Engineer: Which surface of the target, cytochrome c from Pseudomonas, does this nanobody cover? Here are the two chains.
Target sequence: MSAIRVMGLLCALLASGATSAAGLVGDSARGQPLTTLCAACHGPNGNSLVPIFPTLAGQGERYLNQQLLDIREDRRVVPEMAGMLTELGDQDLLDIATWYASQKPTPGEAQAAAPRRGQDLYRGGDLALGLPACSGCHSPDGAGAALAGFPRLGGQHAPYLIKRLTDFRQGDDAAAPIMHRIAAKLNDDDIAALAAYIQALR
Starting nanobody: QVQLVESGGGLVQAGGSLRLSCAASGSISNIVTVGWYRQAPGKERELVAAITIILDIKYYADSVKGRFTISRDNAKNTVYLQMNSLKPEDTAVYYCAARSLYSNGLYWGQGTQVTVSS

Co-folded model of the target and the binder:
Amino acid sequence: MSAIRVMGLLCALLASGATSAAGLVGDSARGQPLTTLCAACHGPNGNSLVPIFPTLAGQGERYLNQQLLDIREDRRVVPEMAGMLTELGDQDLLDIATWYASQKPTPGEAQAAAPRRGQDLYRGGDLALGLPACSGCHSPDGAGAALAGFPRLGGQHAPYLIKRLTDFRQGDDAAAPIMHRIAAKLNDDDIAALAAYIQALR
Amino acid sequence: QVQLVESGGGLVQAGGSLRLSCAASGSISNIVTVGWYRQAPGKERELVAAITIILDIKYYADSVKGRFTISRDNAKNTVYLQMNSLKPEDTAVYYCAARSLYSNGLYWGQGTQVTVSS
């Protein structure tokens, strides 16, 4: 009866099969120094002072990254940012998005005479217009749905929201067909009422 | 530290003009935005005009568009607010405020009173 010699060091390296084959991973610490020029308009932590410039603090990373890509590639035209993203690669944009997403937003201010129409549209939409409630995608408190890429709206500057909804309505953002269809149903008074409500939303 | 000093306030009749000045001193090399705010009695402070220093982008509140003009003189480190066609509702304390590139906080001046009589 033959003795079986077992010589075998089994080095089983369990490969972690969790490598994302195509995904970049954001690095907030790399992103912060890349935001030096951005801070001139958006503030050092993404809380802008000038209300035509959006607050970026606490915005969803996926939304921010997609917006930076769309702006760099002229799918979204923002004349105030023209040329600012040209030298930034995809990793740089993601790192910037990760940095702003980790920042705390400043609460928005209520307008003393804000129309009730804004709350009614945001929470309930308008059946006669075929307008769905904004809260269905952007949540009741305006926090958005970061993993779905639906942006935070709560606390955003009303002048920016008016401009953005007006641009959506005009079809000036080819990368936003859903918001184009939504905004196309809104008149100017509706846009202003929504912006006033959303600015105060927490 | 940054110090902001407003001047040019006063009493003026409706339809008149005033020019406010905001002179900046101290550690001003990192100031990137200057705004004019106003606060009427019993109301919240509101931004009426702003200028970005690097890009020279100007903002005006709807209530003052076409009547107010913000400008700057970099040699004097001064930002101006030219206020034309003044109305009684423009009566307020006007504050200059500045933001640095590296700090989220605002530097505030002490304010200057503007009173517009009818």

Analyst: It covers a mostly greasy patch with a polar rim. The target's helical residues T36, L37, A39, A40, C41 and M84 form one side, and its loop residues G43 through F53, with E80 and A82, form the other. In the starting design, the binder's CDR3 does much of the work: R99 lies against G43 and L49 and hydrogen-bonds to the backbone of N47, L101 sits on T36, A39 and A40, N104 meets N45, and L106 covers L49. From CDR1, V32 touches A40 and T33 touches L49. From CDR2, T52 and I57 reach F53, I57 also reaches E80, and Y59 covers V50 and P51. Framework residue L47 adds P51. Residues are numbered sequentially along each chain. Every structure and every binding outcome we discuss is computed from modeled complexes, not measured.

Engineer: Start with L55K in CDR2. L55 only grazes the target's C41, E80 and M84. Does the swap help or hurt?

Analyst: Neither, by prediction; it ranks about level with the start, which stays the running best. K55 hydrogen-bonds to the backbone of E80 and A82. That polar gain may simply offset the greasy contact given up.

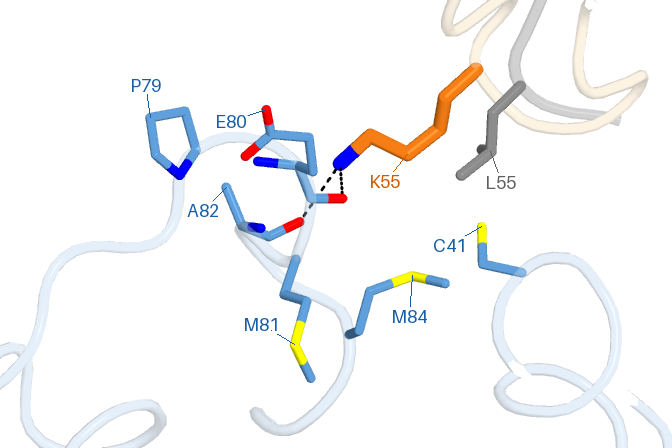
Close-up of L55K, with the old side chain gray, the new one orange and target residues including C41, E80, A82 and M84 blue. In every panel, a dashed line is a polar contact in that particular model; the text goes by what most predictions agree on, which may be fewer bonds.

Engineer: Next is S103N in CDR3, where S103 just brushes the target's P44. If I introduce it, does binding go down?

Analyst: No, predicted binding holds steady, and the running best is unchanged. N103 brushes P44 as lightly as serine did. One small polar residue replaces another at the edge of the contact, so little is probably at stake.

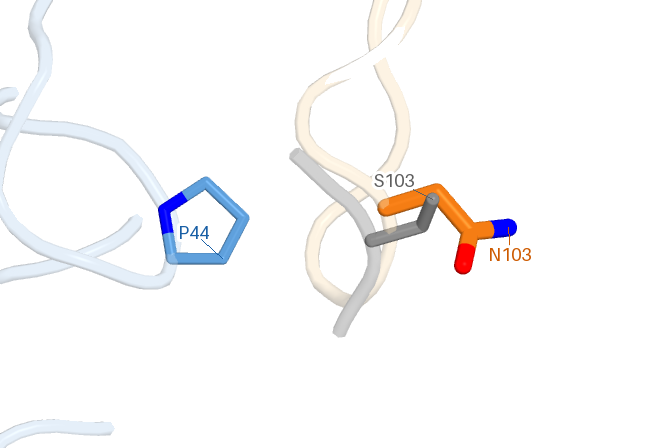
Close-up of S103N beside the target's P44.

Engineer: Now L106E, also in CDR3. L106 rests on the target's L49. Does the swap reduce the binder's affinity for the target?

Analyst: Yes, the predicted drop is large, and the design is not carried forward. The model finds no reliable placement for E106 against the target. A charged side chain is likely a poor partner for greasy L49.

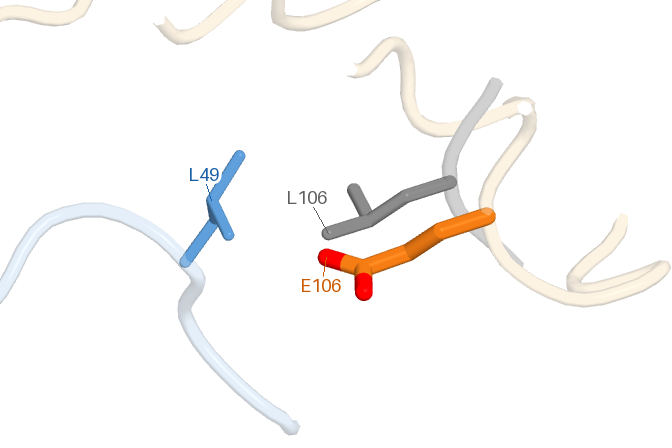
Close-up of L106E beside the target's L49.

Engineer: In CDR1, V32 sits against the target's A40. With V32G, does the binder become less sticky toward the target?

Analyst: No, it is predicted to become stickier, and V32G becomes the running best. G32 itself only skims A40. Elsewhere, I54 now reaches L37 and Y102 reaches T36, while L47 loses P51 and T52 loses F53. Removing bulk beside A40 may give neighboring residues room to settle differently.

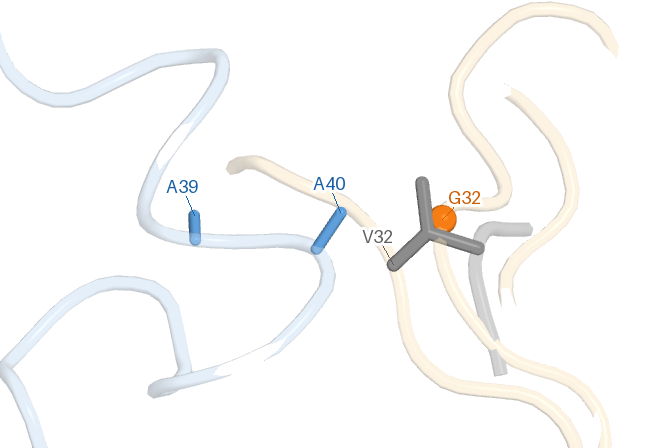
Close-up of V32G beside the target's A39 and A40.

Engineer: On that background, take L55I and Y102I together. L55 now lies against the target's M84, and Y102 against T36. Better, worse or tie?

Analyst: Worse, by prediction, so V32G alone remains the running best. I55 keeps M84, but I102 loses T36 and merely grazes P44. R99 also gives up P44, though T52 regains F53. The lost aromatic contact at 102 is a plausible cause, but the pair doesn't isolate it.

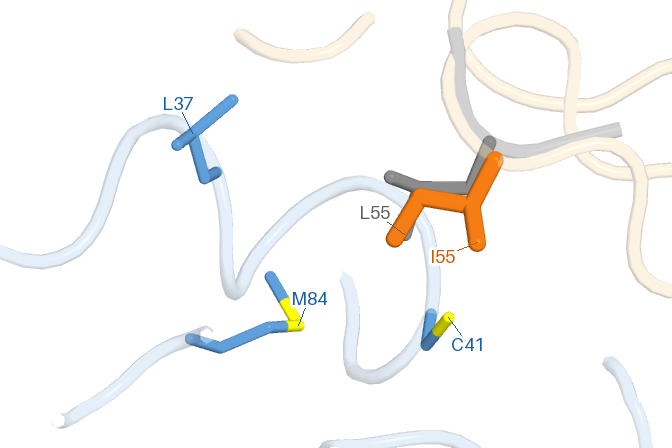
Close-up of L55I, with the target's L37, C41 and M84.

Engineer: Another pair: T33M in CDR1 and S100A in CDR3. T33 hydrogen-bonds to the backbone of the target's A40, and S100 skims P44. Does the pair help or hurt?

Analyst: It hurts, with a large predicted loss, and the running best stands. M33 makes only light contact with A40 and V50, and A100 still skims P44. T52 gains A40, while N104 loses P44. Methionine's extra bulk may suit this spot badly, but the two swaps can't be separated.

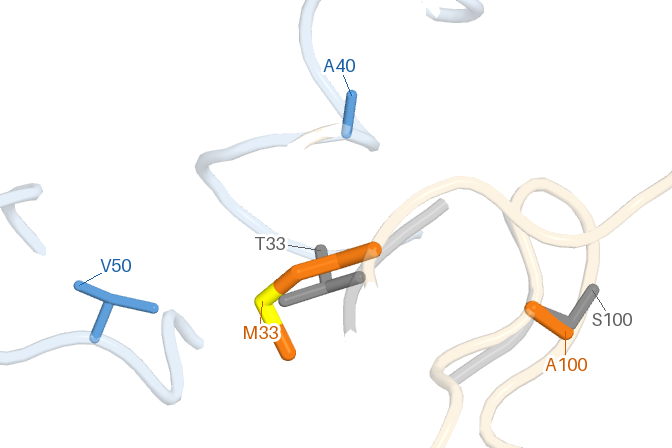
Close-up of T33M and S100A, with the target's A40 and V50.

Engineer: Then R99Q with L101H, both in CDR3. R99 touches the target's P44 and L49 and hydrogen-bonds to the backbone of N47; L101 covers A39 and A40. If I introduce both, does binding go down?

Analyst: Yes, predicted binding falls far, and neither swap is kept. The model can't place Q99 or H101 with any certainty. Histidine is more polar than leucine, which may suit the two alanines less well, but the share owed to each swap is unknown.

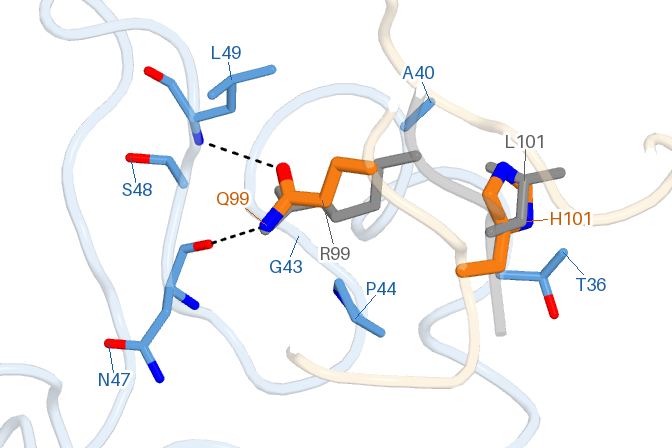
Close-up of R99Q and L101H, with target residues including A39, A40, P44, N47 and L49.

Engineer: What about Y102A and N104L? Y102 rests on the target's T36, while N104 contacts P44 and N45 and also hydrogen-bonds to N45. Does this pair reduce the binder's affinity for the target?

Analyst: Yes, by a wide predicted margin, so the V32G design is still the running best. A102 loses T36 and just touches P44. L104 keeps its contact with P44 and N45 but not the hydrogen bond. Leucine can't replace that polar interaction, and alanine is much smaller than tyrosine; either could matter.

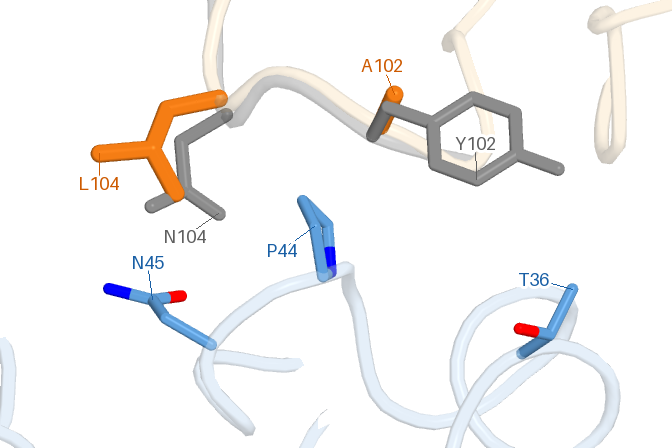
Close-up of Y102A and N104L, with the target's T36, P44 and N45.

Engineer: Back to 99 and 101, this time with R99V and L101M. The old contacts are the same: R99 on the target's P44 and L49 with its bond to the N47 backbone, and L101 on A39 and A40. Is the binder less sticky with these?

Analyst: Yes, it's predicted to be less sticky, and the design is set aside. V99 lies against G43, P44 and L49 but loses the hydrogen bond to N47. M101 holds A40 and reaches T36, but gives up A39. L47 regains P51 and T52 regains F53, while I54 loses L37. The missing polar bond at 99 may explain part of this, though the swaps came together.

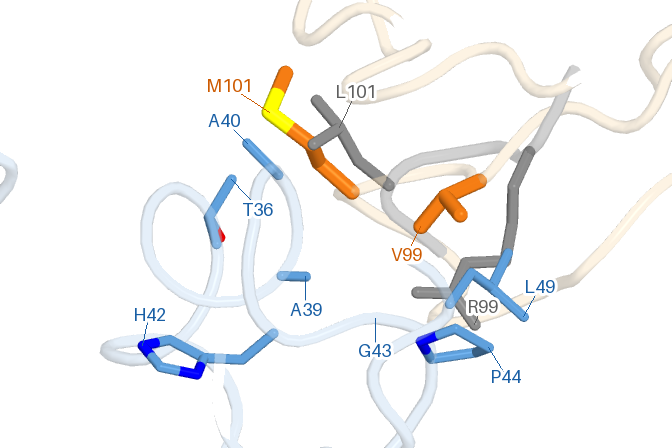
Close-up of R99V and L101M, with target residues including T36, A39, A40, P44 and L49.

Engineer: Pair N104L with L106F. N104 has its contacts with the target's P44 and N45, including the hydrogen bond to N45, and L106 sits on L49. Better, worse or tie?

Analyst: Far worse, according to the predictions, and the running best doesn't change. Neither L104 nor F106 gets a dependable position in the model. Phenylalanine is greasy like leucine but bulkier, so size may matter at 106; the leucine at 104 could equally be responsible.

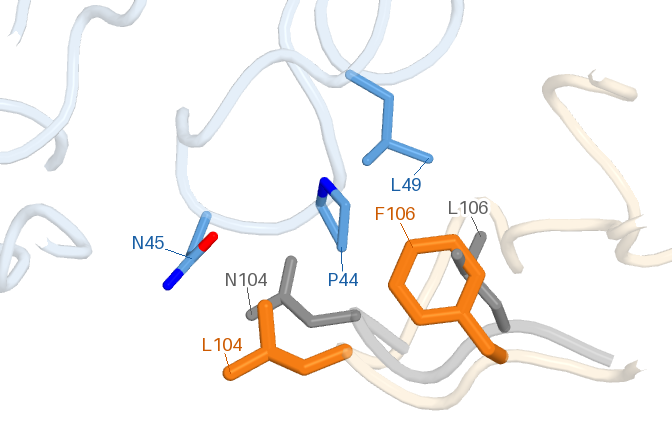
Close-up of N104L and L106F, with the target's P44, N45 and L49.

Engineer: Consider T52I in CDR2 with S103D in CDR3. T52 makes slight contact with the target's A40, C41 and F53, and S103 grazes P44. Does the pair help or hurt?

Analyst: It helps, by prediction, and both swaps join V32G in the new running best. I52 now sits firmly against A40, C41 and F53, while D103 still only grazes P44. I54 loses L37 and I57 loses F53. Isoleucine's larger greasy surface suits that pocket of neighbors and is the likelier source of the gain, although no design tests it alone.

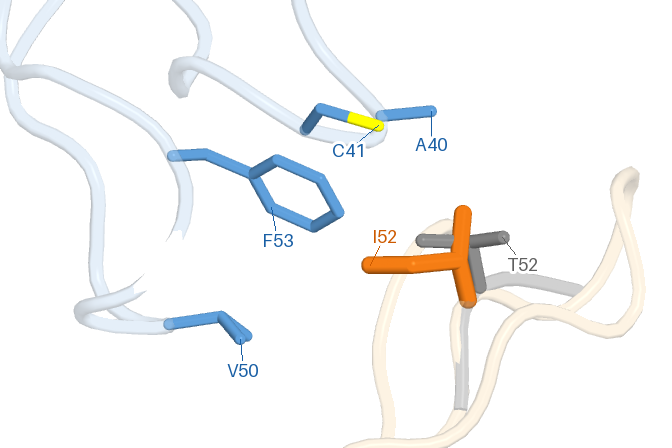
Close-up of T52I, with the target's A40, C41, V50 and F53.

Engineer: L55K returns, now with N104D. L55 lies against the target's M84. N104 touches P44 and N45 and hydrogen-bonds to the backbone of N45. If I introduce both, does binding go down?

Analyst: No, predicted binding goes up, and this design becomes the running best. K55 hydrogen-bonds to the backbone of A82, and D104 keeps P44 and N45, with a hydrogen bond to N45. I54 regains L37, and I57 meets E80. Both new side chains find polar partners, which may help. L55K was about neutral on the starting design, but that doesn't settle how the credit divides here.

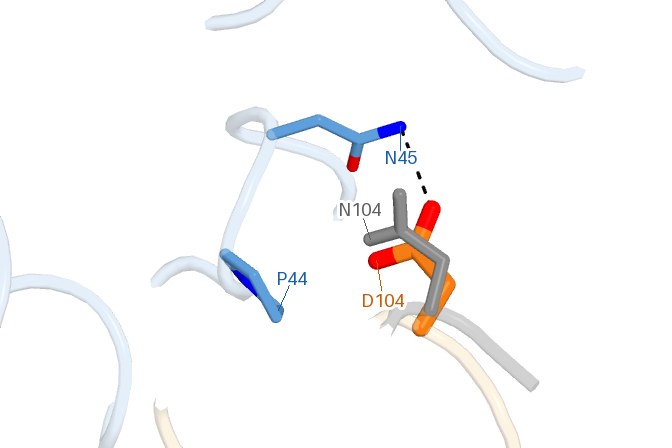
Close-up of N104D, with the target's P44 and N45.

Engineer: Now a single swap in CDR2, Y59I. Y59 covers the target's V50, P51 and I52. Does it reduce the binder's affinity for the target?

Analyst: Yes, the predicted loss is large, and Y59 stays. I59 holds V50 and picks up F53, but drops P51 and I52. Y37 gains contact with L49 and a hydrogen bond to its backbone, while K55 loses its bond to A82 and I57 loses E80. Isoleucine lacks tyrosine's broad aromatic ring, which probably covers this loop better.

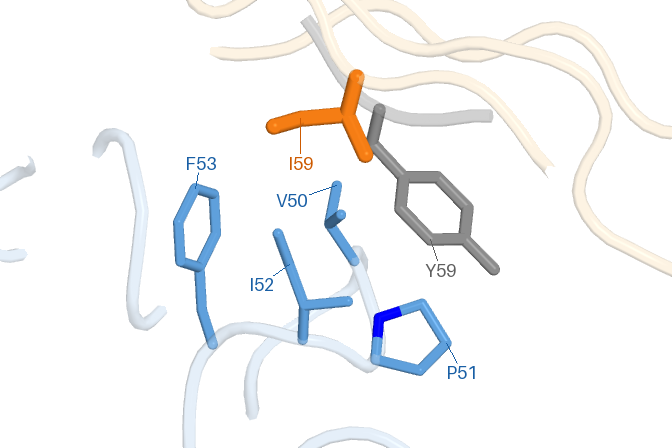
Close-up of Y59I, with the target's V50, P51, I52 and F53.

Engineer: Try D103Q in CDR3. D103 makes only a light touch on the target's P44. Does the binder become less sticky?

Analyst: No, it's predicted to be equally sticky, and the running best keeps D103. Q103 has the same light touch on P44. The negative charge seems to matter little here, as expected for a residue with so little contact.

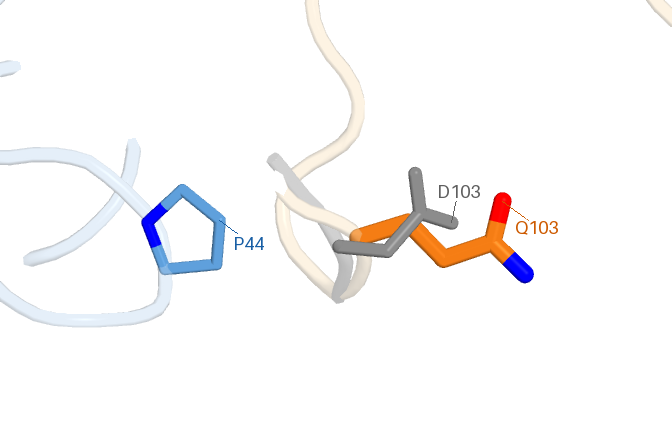
Close-up of D103Q beside the target's P44.

Engineer: Position 32 again, with G32H. G32 skims the target's A40. Better, worse or tie?

Analyst: Much worse in the predictions, so the glycine stays. That's despite H32 resting on A40 and hydrogen-bonding to its backbone. I57 also gains F53, while I54 loses L37. The contacts alone don't explain so large a drop; the histidine's bulk may be the problem.

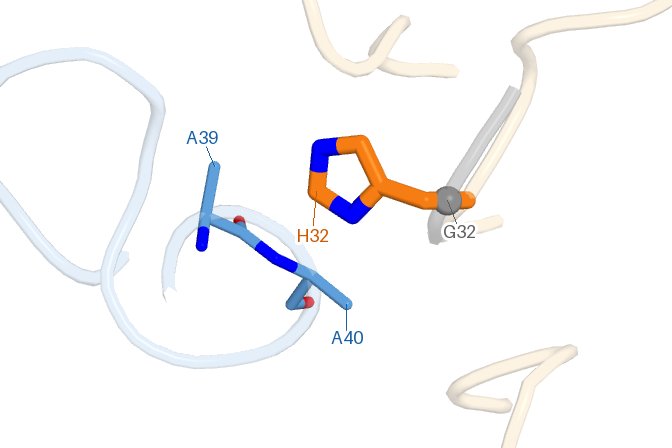
Close-up of G32H beside the target's A39 and A40.

Engineer: And Y59F, where Y59 still covers the target's V50, P51 and I52. Does this one help or hurt?

Analyst: It hurts, by prediction, and the running best is unchanged. F59 keeps all three contacts, so they don't account for the loss. The swap removes only tyrosine's hydroxyl, which suggests that its polarity matters in a way the contact list doesn't show.

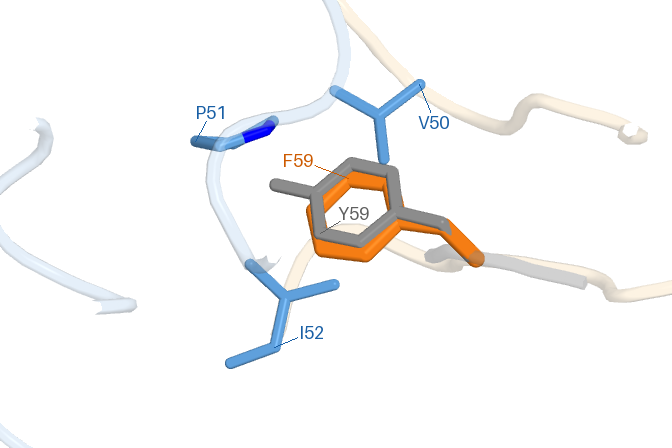
Close-up of Y59F, with the target's V50, P51 and I52.

Engineer: Take T33V in CDR1. T33 hydrogen-bonds to the backbone of the target's A40. If I introduce it, does binding go down?

Analyst: No, predicted binding holds about steady, and T33 remains in the running best. V33 lightly touches A40, L49 and V50 but loses the hydrogen bond, and D104 loses its bond to N45 as well. Valine is close to threonine in size, and its greasier surface may make up for the lost polar contact.

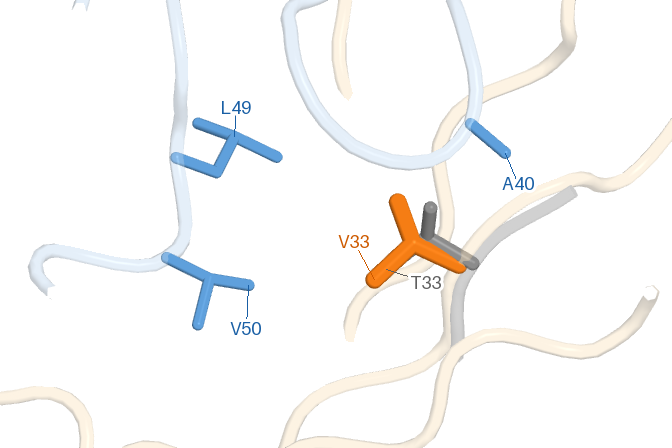
Close-up of T33V, with the target's A40, L49 and V50.

Engineer: Then I54V in CDR2 with L101E in CDR3. I54 rests on the target's L37 and A40; L101 covers T36, A39 and A40. Does the pair reduce the binder's affinity for the target?

Analyst: Yes, it is predicted to reduce it, and neither swap is adopted. V54 only skims A40, and E101 leaves the helix residues for a slight touch on P44. K55 loses A82, I57 trades E80 for F53, and Y102 loses T36; L47 gains P51 and I52 gains V50. A charge at 101 fits poorly with the alanines, but the smaller residue at 54 may also contribute.

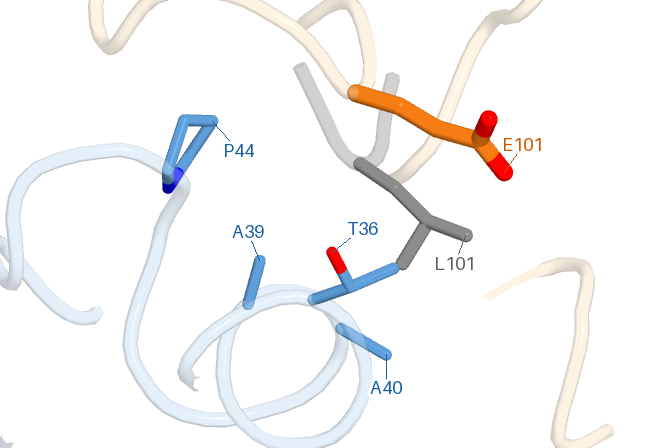
Close-up of L101E, with the target's T36, A39, A40 and P44.

Engineer: Which design stands as the overall best?

Analyst: The one carrying V32G, T52I, L55K, S103D and N104D, predicted to bind far better than the start.
Final nanobody: QVQLVESGGGLVQAGGSLRLSCAASGSISNIGTVGWYRQAPGKERELVAAIIIIKDIKYYADSVKGRFTISRDNAKNTVYLQMNSLKPEDTAVYYCAARSLYDDGLYWGQGTQVTVSS

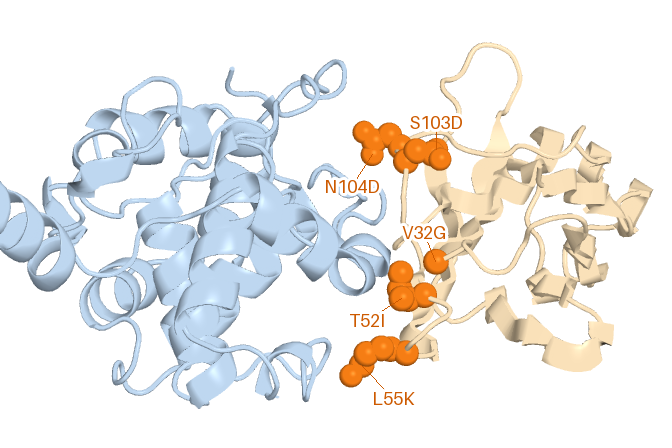
The whole final complex, with the target pale blue, the binder pale orange and the side chains that differ from the start shown as orange spheres.

Engineer: So what does this target want from a binder?

Analyst: The predictions favor greasy side chains over the target's helix and polar ones at its rim. At binder position 106, leucine on L49 looks important: glutamate alone costs a great deal, and phenylalanine fares badly in a pair. Leucine at 101 suits T36, A39 and A40; histidine, methionine and glutamate all appear in losing pairs, so their individual costs are uncertain. Isoleucine at 52 is favored beside A40, C41 and F53, with the caution that it arrived alongside S103D.

Position 59 wants tyrosine specifically, since phenylalanine loses ground and isoleucine loses more. Position 32 wants to be small: glycine beats valine, and histidine is strongly disfavored despite its extra contacts.

Around the rim, arginine at 99 is worth keeping for its bond to the N47 backbone, though both of its replacements were tested in pairs. Aspartate at 104 suits N45, while leucine there appears only in pairs that fall far. Lysine at 55 can reach the A82 backbone, but alone it was neutral on the starting design. Tyrosine at 102, on T36, is probably worth keeping too, again on paired evidence.

Positions 103 and 33 are more forgiving: 103 tolerates several polar residues, and 33 accepts valine, though methionine there was part of a poor pair. What to avoid is charge facing the greasy patch, bulk at 32, and judging a swap by its contact count alone.